# Fitting a minibinder to the phosphate-binding loop of gluconokinase

This site on gluconokinase poses a mixed chemical problem. A loop rich in glycine, serine and threonine exposes polar groups, with flexible arginines and lysines, a few carboxylates and an aromatic ring nearby. A binder, here a helical protein of 85 residues, has to cover this surface while compensating the polar groups for the water they lose.

Target sequence: MKSGQSFILMGVSSTGKTTIGSEVARRLGIKLIDGDDLHPRANILKMSQGQPLNDQDRFPWLERINDAAFSLEQKNEVGIIVCSALKKKYRDQIRQGNRNVKFIHLHGSFELILERMKKRKGHFMKTEMLKSQFDTLEIPQEDEPDVISIDISGSFEDVVQLCVQAIKAYL

Starting binder: QDPYLSKIELMLMLEDISDFYDISFEIIKIEFKKFLKDNGLSKSNVTMKDFKKFLKKLAKKFGIDLEEILEFAKDLYEFIKDYMQ

Backbone model:
């Protein structure tokens, strides 16, 4: 690849993004960057107090995500960056000024993910969090041709294999 | 002897606990590494019994109901075994 490549592993919570991303990165011999590790101090403190982040909080965090993608580009490296990136404007901020960013959307229906959560007793308090994530999600459309949707209905191995194949098609 | 949890099973369990209880995955990983060292374990020789001991320490640290987290972990493990097949 000419100047490095970022793959943003996106989607709602409770889909195993970090574990899937870690295994995919291991199999391909590429970097994994957990976007949650890039939050500024103010966001870490706010989240530790149980408070949700707003868009003003997200802007500096997404700027650091953008910088990580830029760094991969400049170093001629390939990497996976884990980031929920639920709104198009967040994805656009990650794209801004970068030439080689693709998105991999770990996609499952609300019902699929909820059913998986329901197999774990005590989850009902978290159903509203999942609903909020889906309400926030702006599903990438045809105007975002750099997004690959990966169906998560299969096994862990099925999902990892799909991600590996999708990334290999770009490399 | 109880079977060992695979590395992927461990990561999936830790990640889902992090998501469910809204505790940073980085903090969860740090606490788990400390638990392994304190108990002479590595990631390759952790049983479900050992993992429950870790959850007991985690519950005390974060004020989580012990019966709740142990039942959650049991159900989570059954789900992960199916998901990994």
């Amino acid at each position: 690849m000419k100047s490095g490549q970022s793959f943003i592993l996106m989607g709602v919570s409770s889909t195993g993004k970090t574990t899937i991303g870690s295994e995919v990165a291991r199999r391909l011999g590429i970097k994994l960057i957990d976007g949650d590790d890039l939050h500024p101090r103010a966001n870490i403190l706010k989240m530790s107090q149980g408070q949700p982040l707003n868009d003003q909080d997200r802007f500096p965090w997404l700027e650091r995500i953008n910088d990580a993608a830029f760094s991969l580009e400049q170093k001629n490296e390939v990497g996976i960056i884990v980031c929920s990136a639920l709104k198009k404007k967040y994805r656009d901020q990650i794209r801004q000024g970068n030439r080689n960013v693709k998105f991999i959307h770990l996609h499952g229906s609300f019902e699929l993910i909820l059913e998986r959560m329901k197999k774990r007793k005590g989850h009902f308090m978290k159903t509203e969090m999942l609903k909020s994530q889906f309400d926030t999600l702006e599903i990438p459309q045809e105007d975002e041709p750099d997004v690959i949707s990966i169906d998560i209905s299969g096994s862990f191995e099925d999902v990892v294999q799909l991600c590996v194949q999708a990334i290999k098609a770009y490399l | 002897q109880d079977p060992y949890l695979s590395k992927i099973e461990l990561m999936l369990m830790l990640e889902d606990i992090s998501d469910f209880y809204d505790i940073s995955f980085e903090i969860i990983k740090i606490e788990f590494k400390k638990f392994l060292k304190d108990n002479g374990l590595s990631k390759s020789n952790v049983t479900m019994k050992d993992f429950k001991k870790f959850l007991k320490k985690l519950a005390k640290k974060f004020g989580i109901d012990l019966e709740e987290i142990l039942e959650f972990a049991k159900d989570l493990y059954e789900f992960i075994k199916d998901y990994m097949q």

All structures and binding changes described here are computed, and none has been checked by measurement.

In the starting model, binder helix 1 lies against target G16 to T19, helix 2 faces target T18 and D37, and helix 4 runs along target R116, R120 and F156. Each variant is compared with the working design, the best sequence up to that point.

## 1. E15Q

The predicted affinity with E15Q trails that of the starting design by a wide margin. Binder E15 hydrogen-bonds to the backbone of target K17, T18 and T19 and to the T19 side chain, much as a phosphate might. Glutamine is similar in size but neutral, and the variant cannot be placed reliably, suggesting that the loop needs an anion. E15 stays.

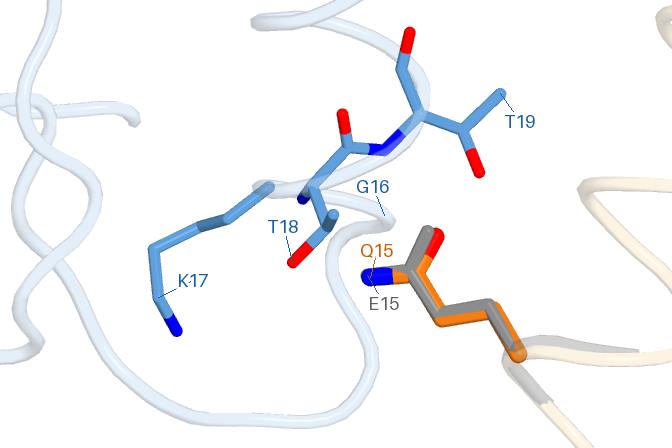
E15Q laid onto the earlier pose, with the old side chain in gray, the new one in orange and target G16 to T19 in blue. The close-ups each come from a single predicted structure, whose polar contacts are dashed; only those that persist from model to model count as bonds in the text.

## 2. L12Y

For the L12Y variant, computed target binding is enhanced. The helix 1 leucine rests against target T19 and F156. Tyrosine keeps T19, trades F156 for G16 and hydrogen-bonds to T19 through its own backbone. Binder E15 also gains a hydrogen bond to target T18, so the helix may sit better against the loop. This becomes the working design.

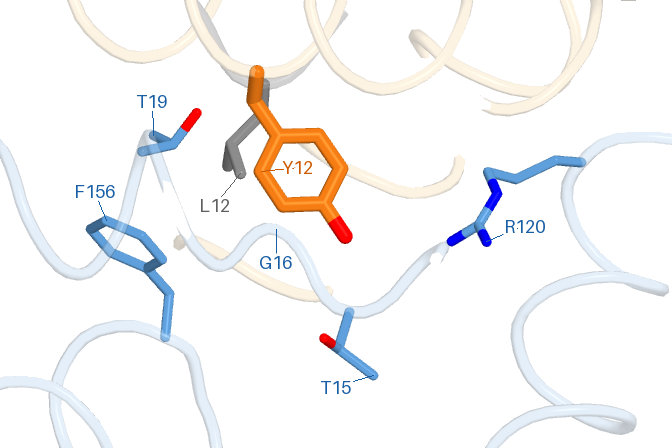
L12Y with target G16, T19, R120 and F156.

## 3. M11F

By the model's reckoning, the M11F variant is a far weaker binder than the working design. Binder M11 fits against target T18, T19 and S22, whereas phenylalanine leaves the docking uncertain. A rigid ring probably cannot follow this surface as a flexible chain does. M11 is kept.

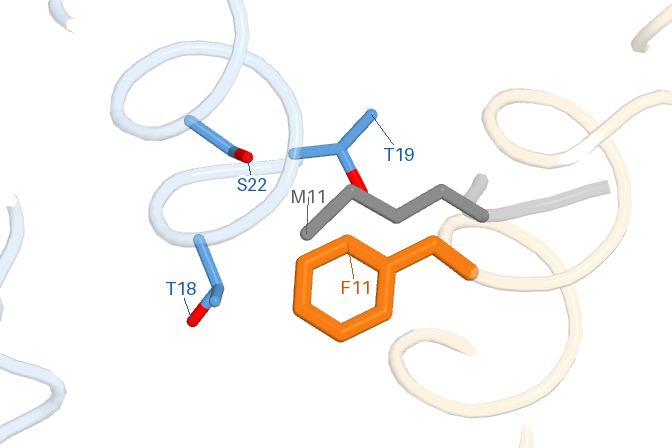
M11F beside target T18, T19 and S22.

## 4. F79E

With F79E, the modelled complex seems more loosely bound. On binder helix 4, F79 lies against target R116, K119 and R120. Glutamate exchanges that packing for a salt bridge to R120, and binder E15 loses a hydrogen bond to target T18. These long basic side chains apparently offer more to a ring here than to an opposite charge, and F79 remains.

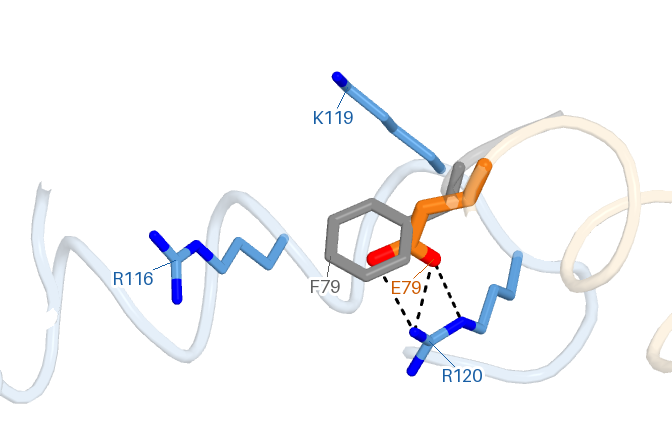
F79E among target R116, K119 and R120.

## 5. F79W/Y83F

The affinity predicted for F79W/Y83F falls far below that of the working design. One turn beyond F79, binder Y83 contacts target R116, S155 and F156 and shares a main-chain hydrogen bond with F156. The variant has no dependable binding geometry and is set aside. The larger indole, the missing hydroxyl or both could be responsible.

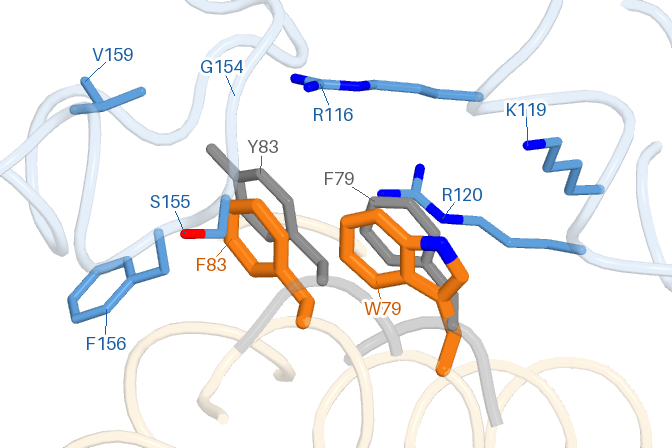
F79W/Y83F with target R116, K119, R120, S155 and F156.

## 6. I8M/M84L

In the I8M/M84L variant, predicted binding is diminished. These binder positions meet target F156 from helices 1 and 4, before and after replacement. The losses lie elsewhere: binder E15 gives up hydrogen bonds to the target's K17 backbone and T19 side chain, and binder F79 leaves target K119. Repacking around F156 may disturb the wider fit, though neither replacement is tested alone. Both are dropped.

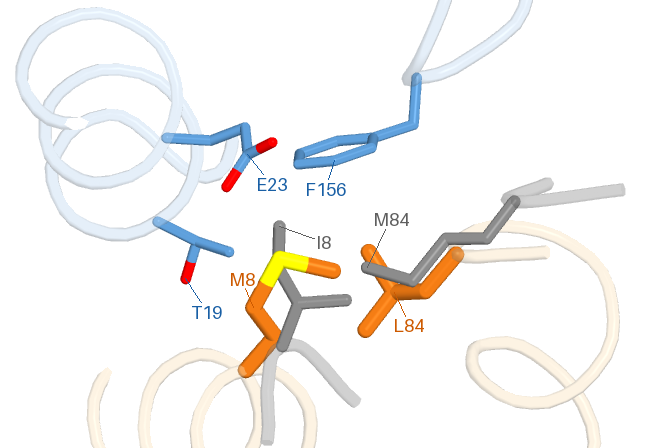
I8M/M84L near target T19, E23 and F156.

## 7. Y12W/F20L

The model rates Y12W/F20L a much weaker binder than the working design. Tryptophan retains target T19 but loses the G16 contact and the backbone hydrogen bond. Binder F20 lies against target K121 and K126, with its backbone bonded to K126, while leucine only grazes target M125 and K126.

The whole binder shifts, taking its I8 off target F156 and its M11 off target T19 and S22. Either replacement could drive the movement, and neither is kept.

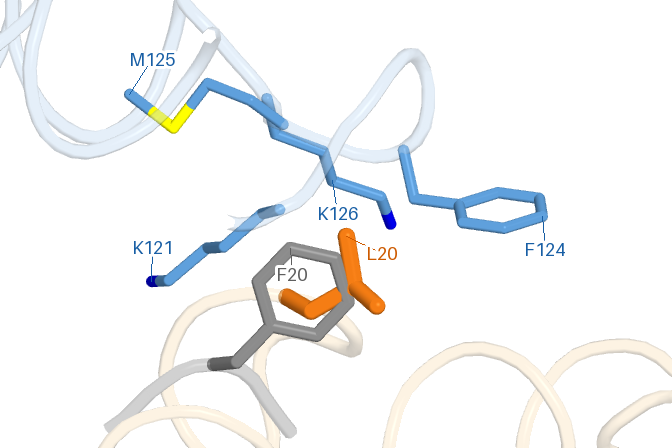
F20L with target K121, F124, M125 and K126.

## 8. I8E/F20E

With I8E/F20E, the computed complex seems far looser, and its arrangement is unreliable. Binder I8 normally contacts target F156, and binder F20 covers target K121 and K126. Carboxylates are costly to remove from water, which may outweigh any attraction to the lysines, but the two effects cannot be separated. The working design stands.

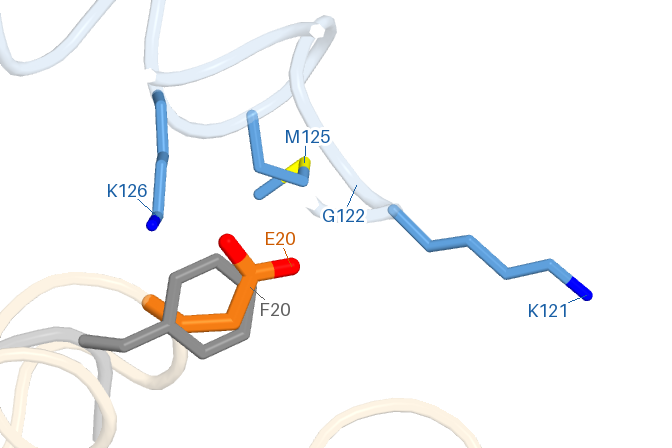
F20E with target K121, G122, M125 and K126.

## 9. Y83M

The expected affinity with Y83M lags far behind that of the working design. Tyrosine seats the end of binder helix 4 against target R116, S155 and F156, and with methionine no convincing placement emerges. Hydrophobicity alone seems insufficient here, so Y83 stays.

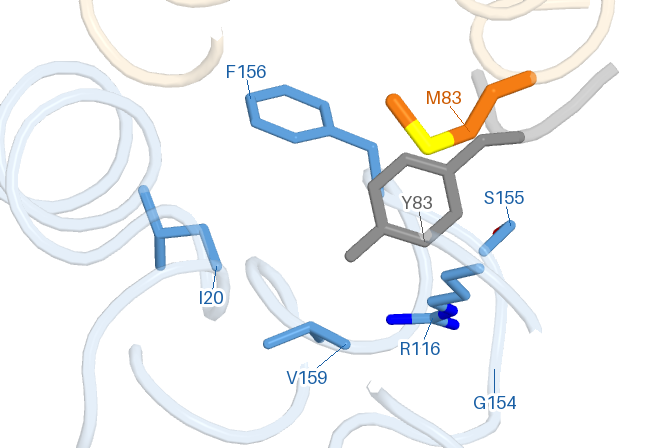
Y83M beside target R116, S155, F156 and V159.

## 10. Y12F

For Y12F, modelled target binding is reduced. Phenylalanine preserves the packing and backbone hydrogen bond with target T19 but loses G16, while binder E26 picks up a contact with target I44. Tyrosine's hydroxyl has no identified hydrogen-bond partner on the target, so its advantage may lie in the fit against G16. Y12 is retained.

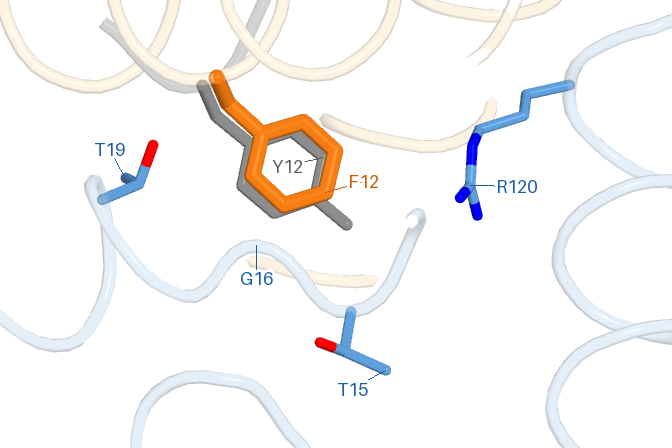
Y12F with target T15, G16, T19 and R120.

## 11. Y83I

According to the model, the Y83I variant binds far more weakly than the working design. Tyrosine's defined seat against target R116, S155 and F156 again gives way to uncertain docking, and the replacement is discarded. Together with Y83M, this suggests a need for the flat ring, its hydroxyl or both.

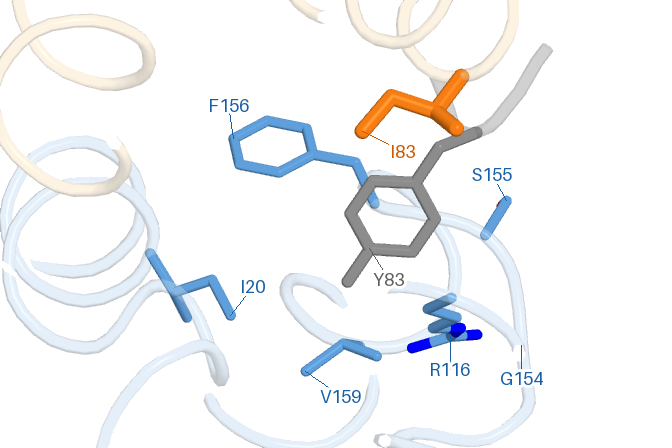
Y83I beside target R116, S155, F156 and V159.

## 12. F20H/E26R

With F20H/E26R, the predicted complex seems more tightly bound. Binder E26, on helix 2, sits close to the like charge of target D37. Arginine only brushes target D36, D37 and I44, but it removes that repulsion. At binder position 20, histidine keeps the packing against target K126, without phenylalanine's K121 contact or backbone hydrogen bond. Charge relief is a plausible explanation, although neither replacement is isolated. Both enter the working design.

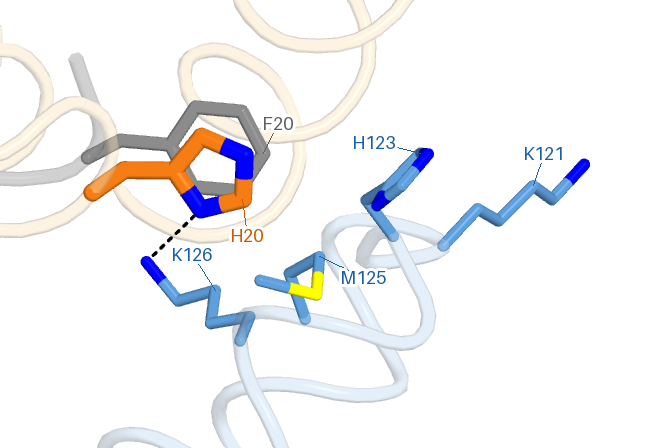
F20H with target K121, H123, M125 and K126.

## 13. K29R/E71H

The computed affinity conferred by K29R/E71H exceeds that of the working design. Binder K29 forms a salt bridge with target D34, and arginine's broader guanidinium reaches both D34 and D37. Binder position 71 has no persistent target contact in either design. Elsewhere, binder I8 gains target E23, and binder H20 and F72 gain target K121. The extra salt bridge is the most visible explanation, but an indirect contribution from H71 remains possible. Both are carried forward.

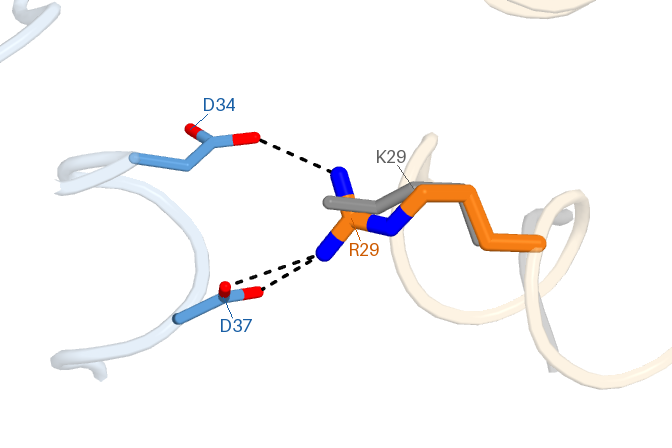
K29R with target D34 and D37.

## 14. M11F/E15D

In the M11F/E15D variant, predicted binding is greatly diminished, with no trustworthy arrangement of the complex. Binder M11 and E15 together engage target G16 to T19 and S22. Aspartate keeps the charge but may be too short for the loop's hydrogen bonds. Since M11F is already very damaging alone, however, this variant says little about E15D. Neither is adopted.

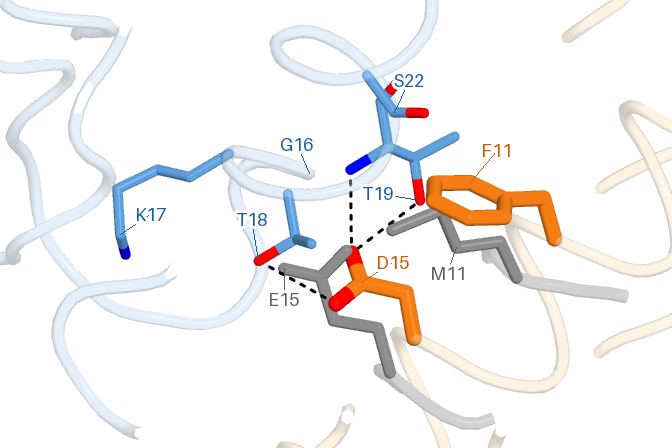
M11F/E15D with target G16 to T19 and S22.

## 15. D75I

By the model's estimate, the D75I variant is a far weaker binder than the working design. Binder D75 lies against target R120, and isoleucine keeps that contact while adding target K121 and F124. Meanwhile, binder F72 leaves R120 and meets F124. The contacts do not readily explain so large a drop, though removing a negative charge beside basic residues may contribute. D75 stays.

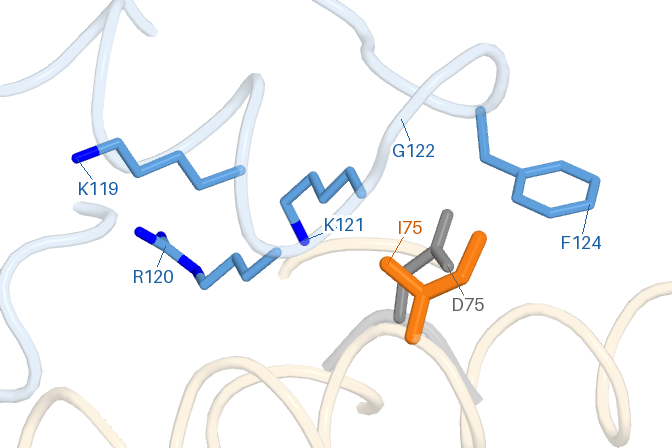
D75I with target K119, R120, K121 and F124.

## What the target wants from a binder

The best design overall carries L12Y/F20H/E26R/K29R/E71H. It is predicted to bind far better than the start, with a confidently modelled interface.

Final binder: QDPYLSKIELMYMLEDISDHYDISFRIIRIEFKKFLKDNGLSKSNVTMKDFKKFLKKLAKKFGIDLEEILHFAKDLYEFIKDYMQ

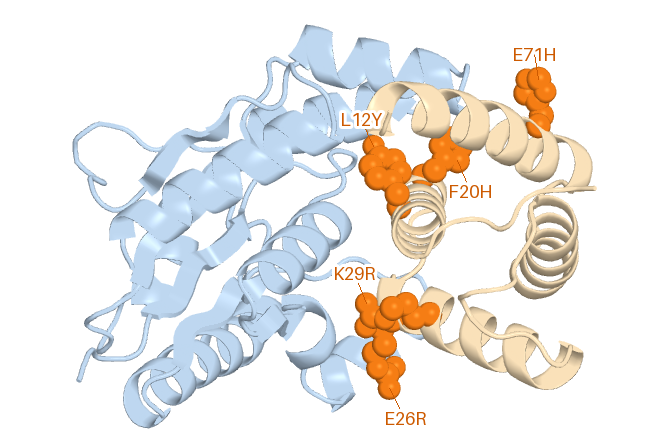
The final complex, with the target in pale blue, the binder in pale orange and side chains that differ from the start as orange spheres.

On binder helix 1, the predictions favor glutamate at 15 to engage the backbone of target K17 to T19, with flexible methionine at 11 and tyrosine at 12. On helix 4, they favor phenylalanine at 79 against the target's basic side chains and tyrosine at 83 beside target F156, which binder I8 and M84 also cover. Target R120 is held by a mixture of acidic and nonpolar binder residues: D16, D75, F72, L76 and F79. On helix 2, the preferred designs present arginines at 26 and 29 toward target D34 and D37, although these are tested only alongside binder H20 and H71, respectively.

The predictions disfavor neutralizing binder position 15, a phenyl ring at 11, a carboxylate at 79, nonaromatic chains at 83 and isoleucine in place of aspartate at 75. An added salt bridge or hydrophobic contact is no guarantee of better predicted binding when it disturbs the packing already in place.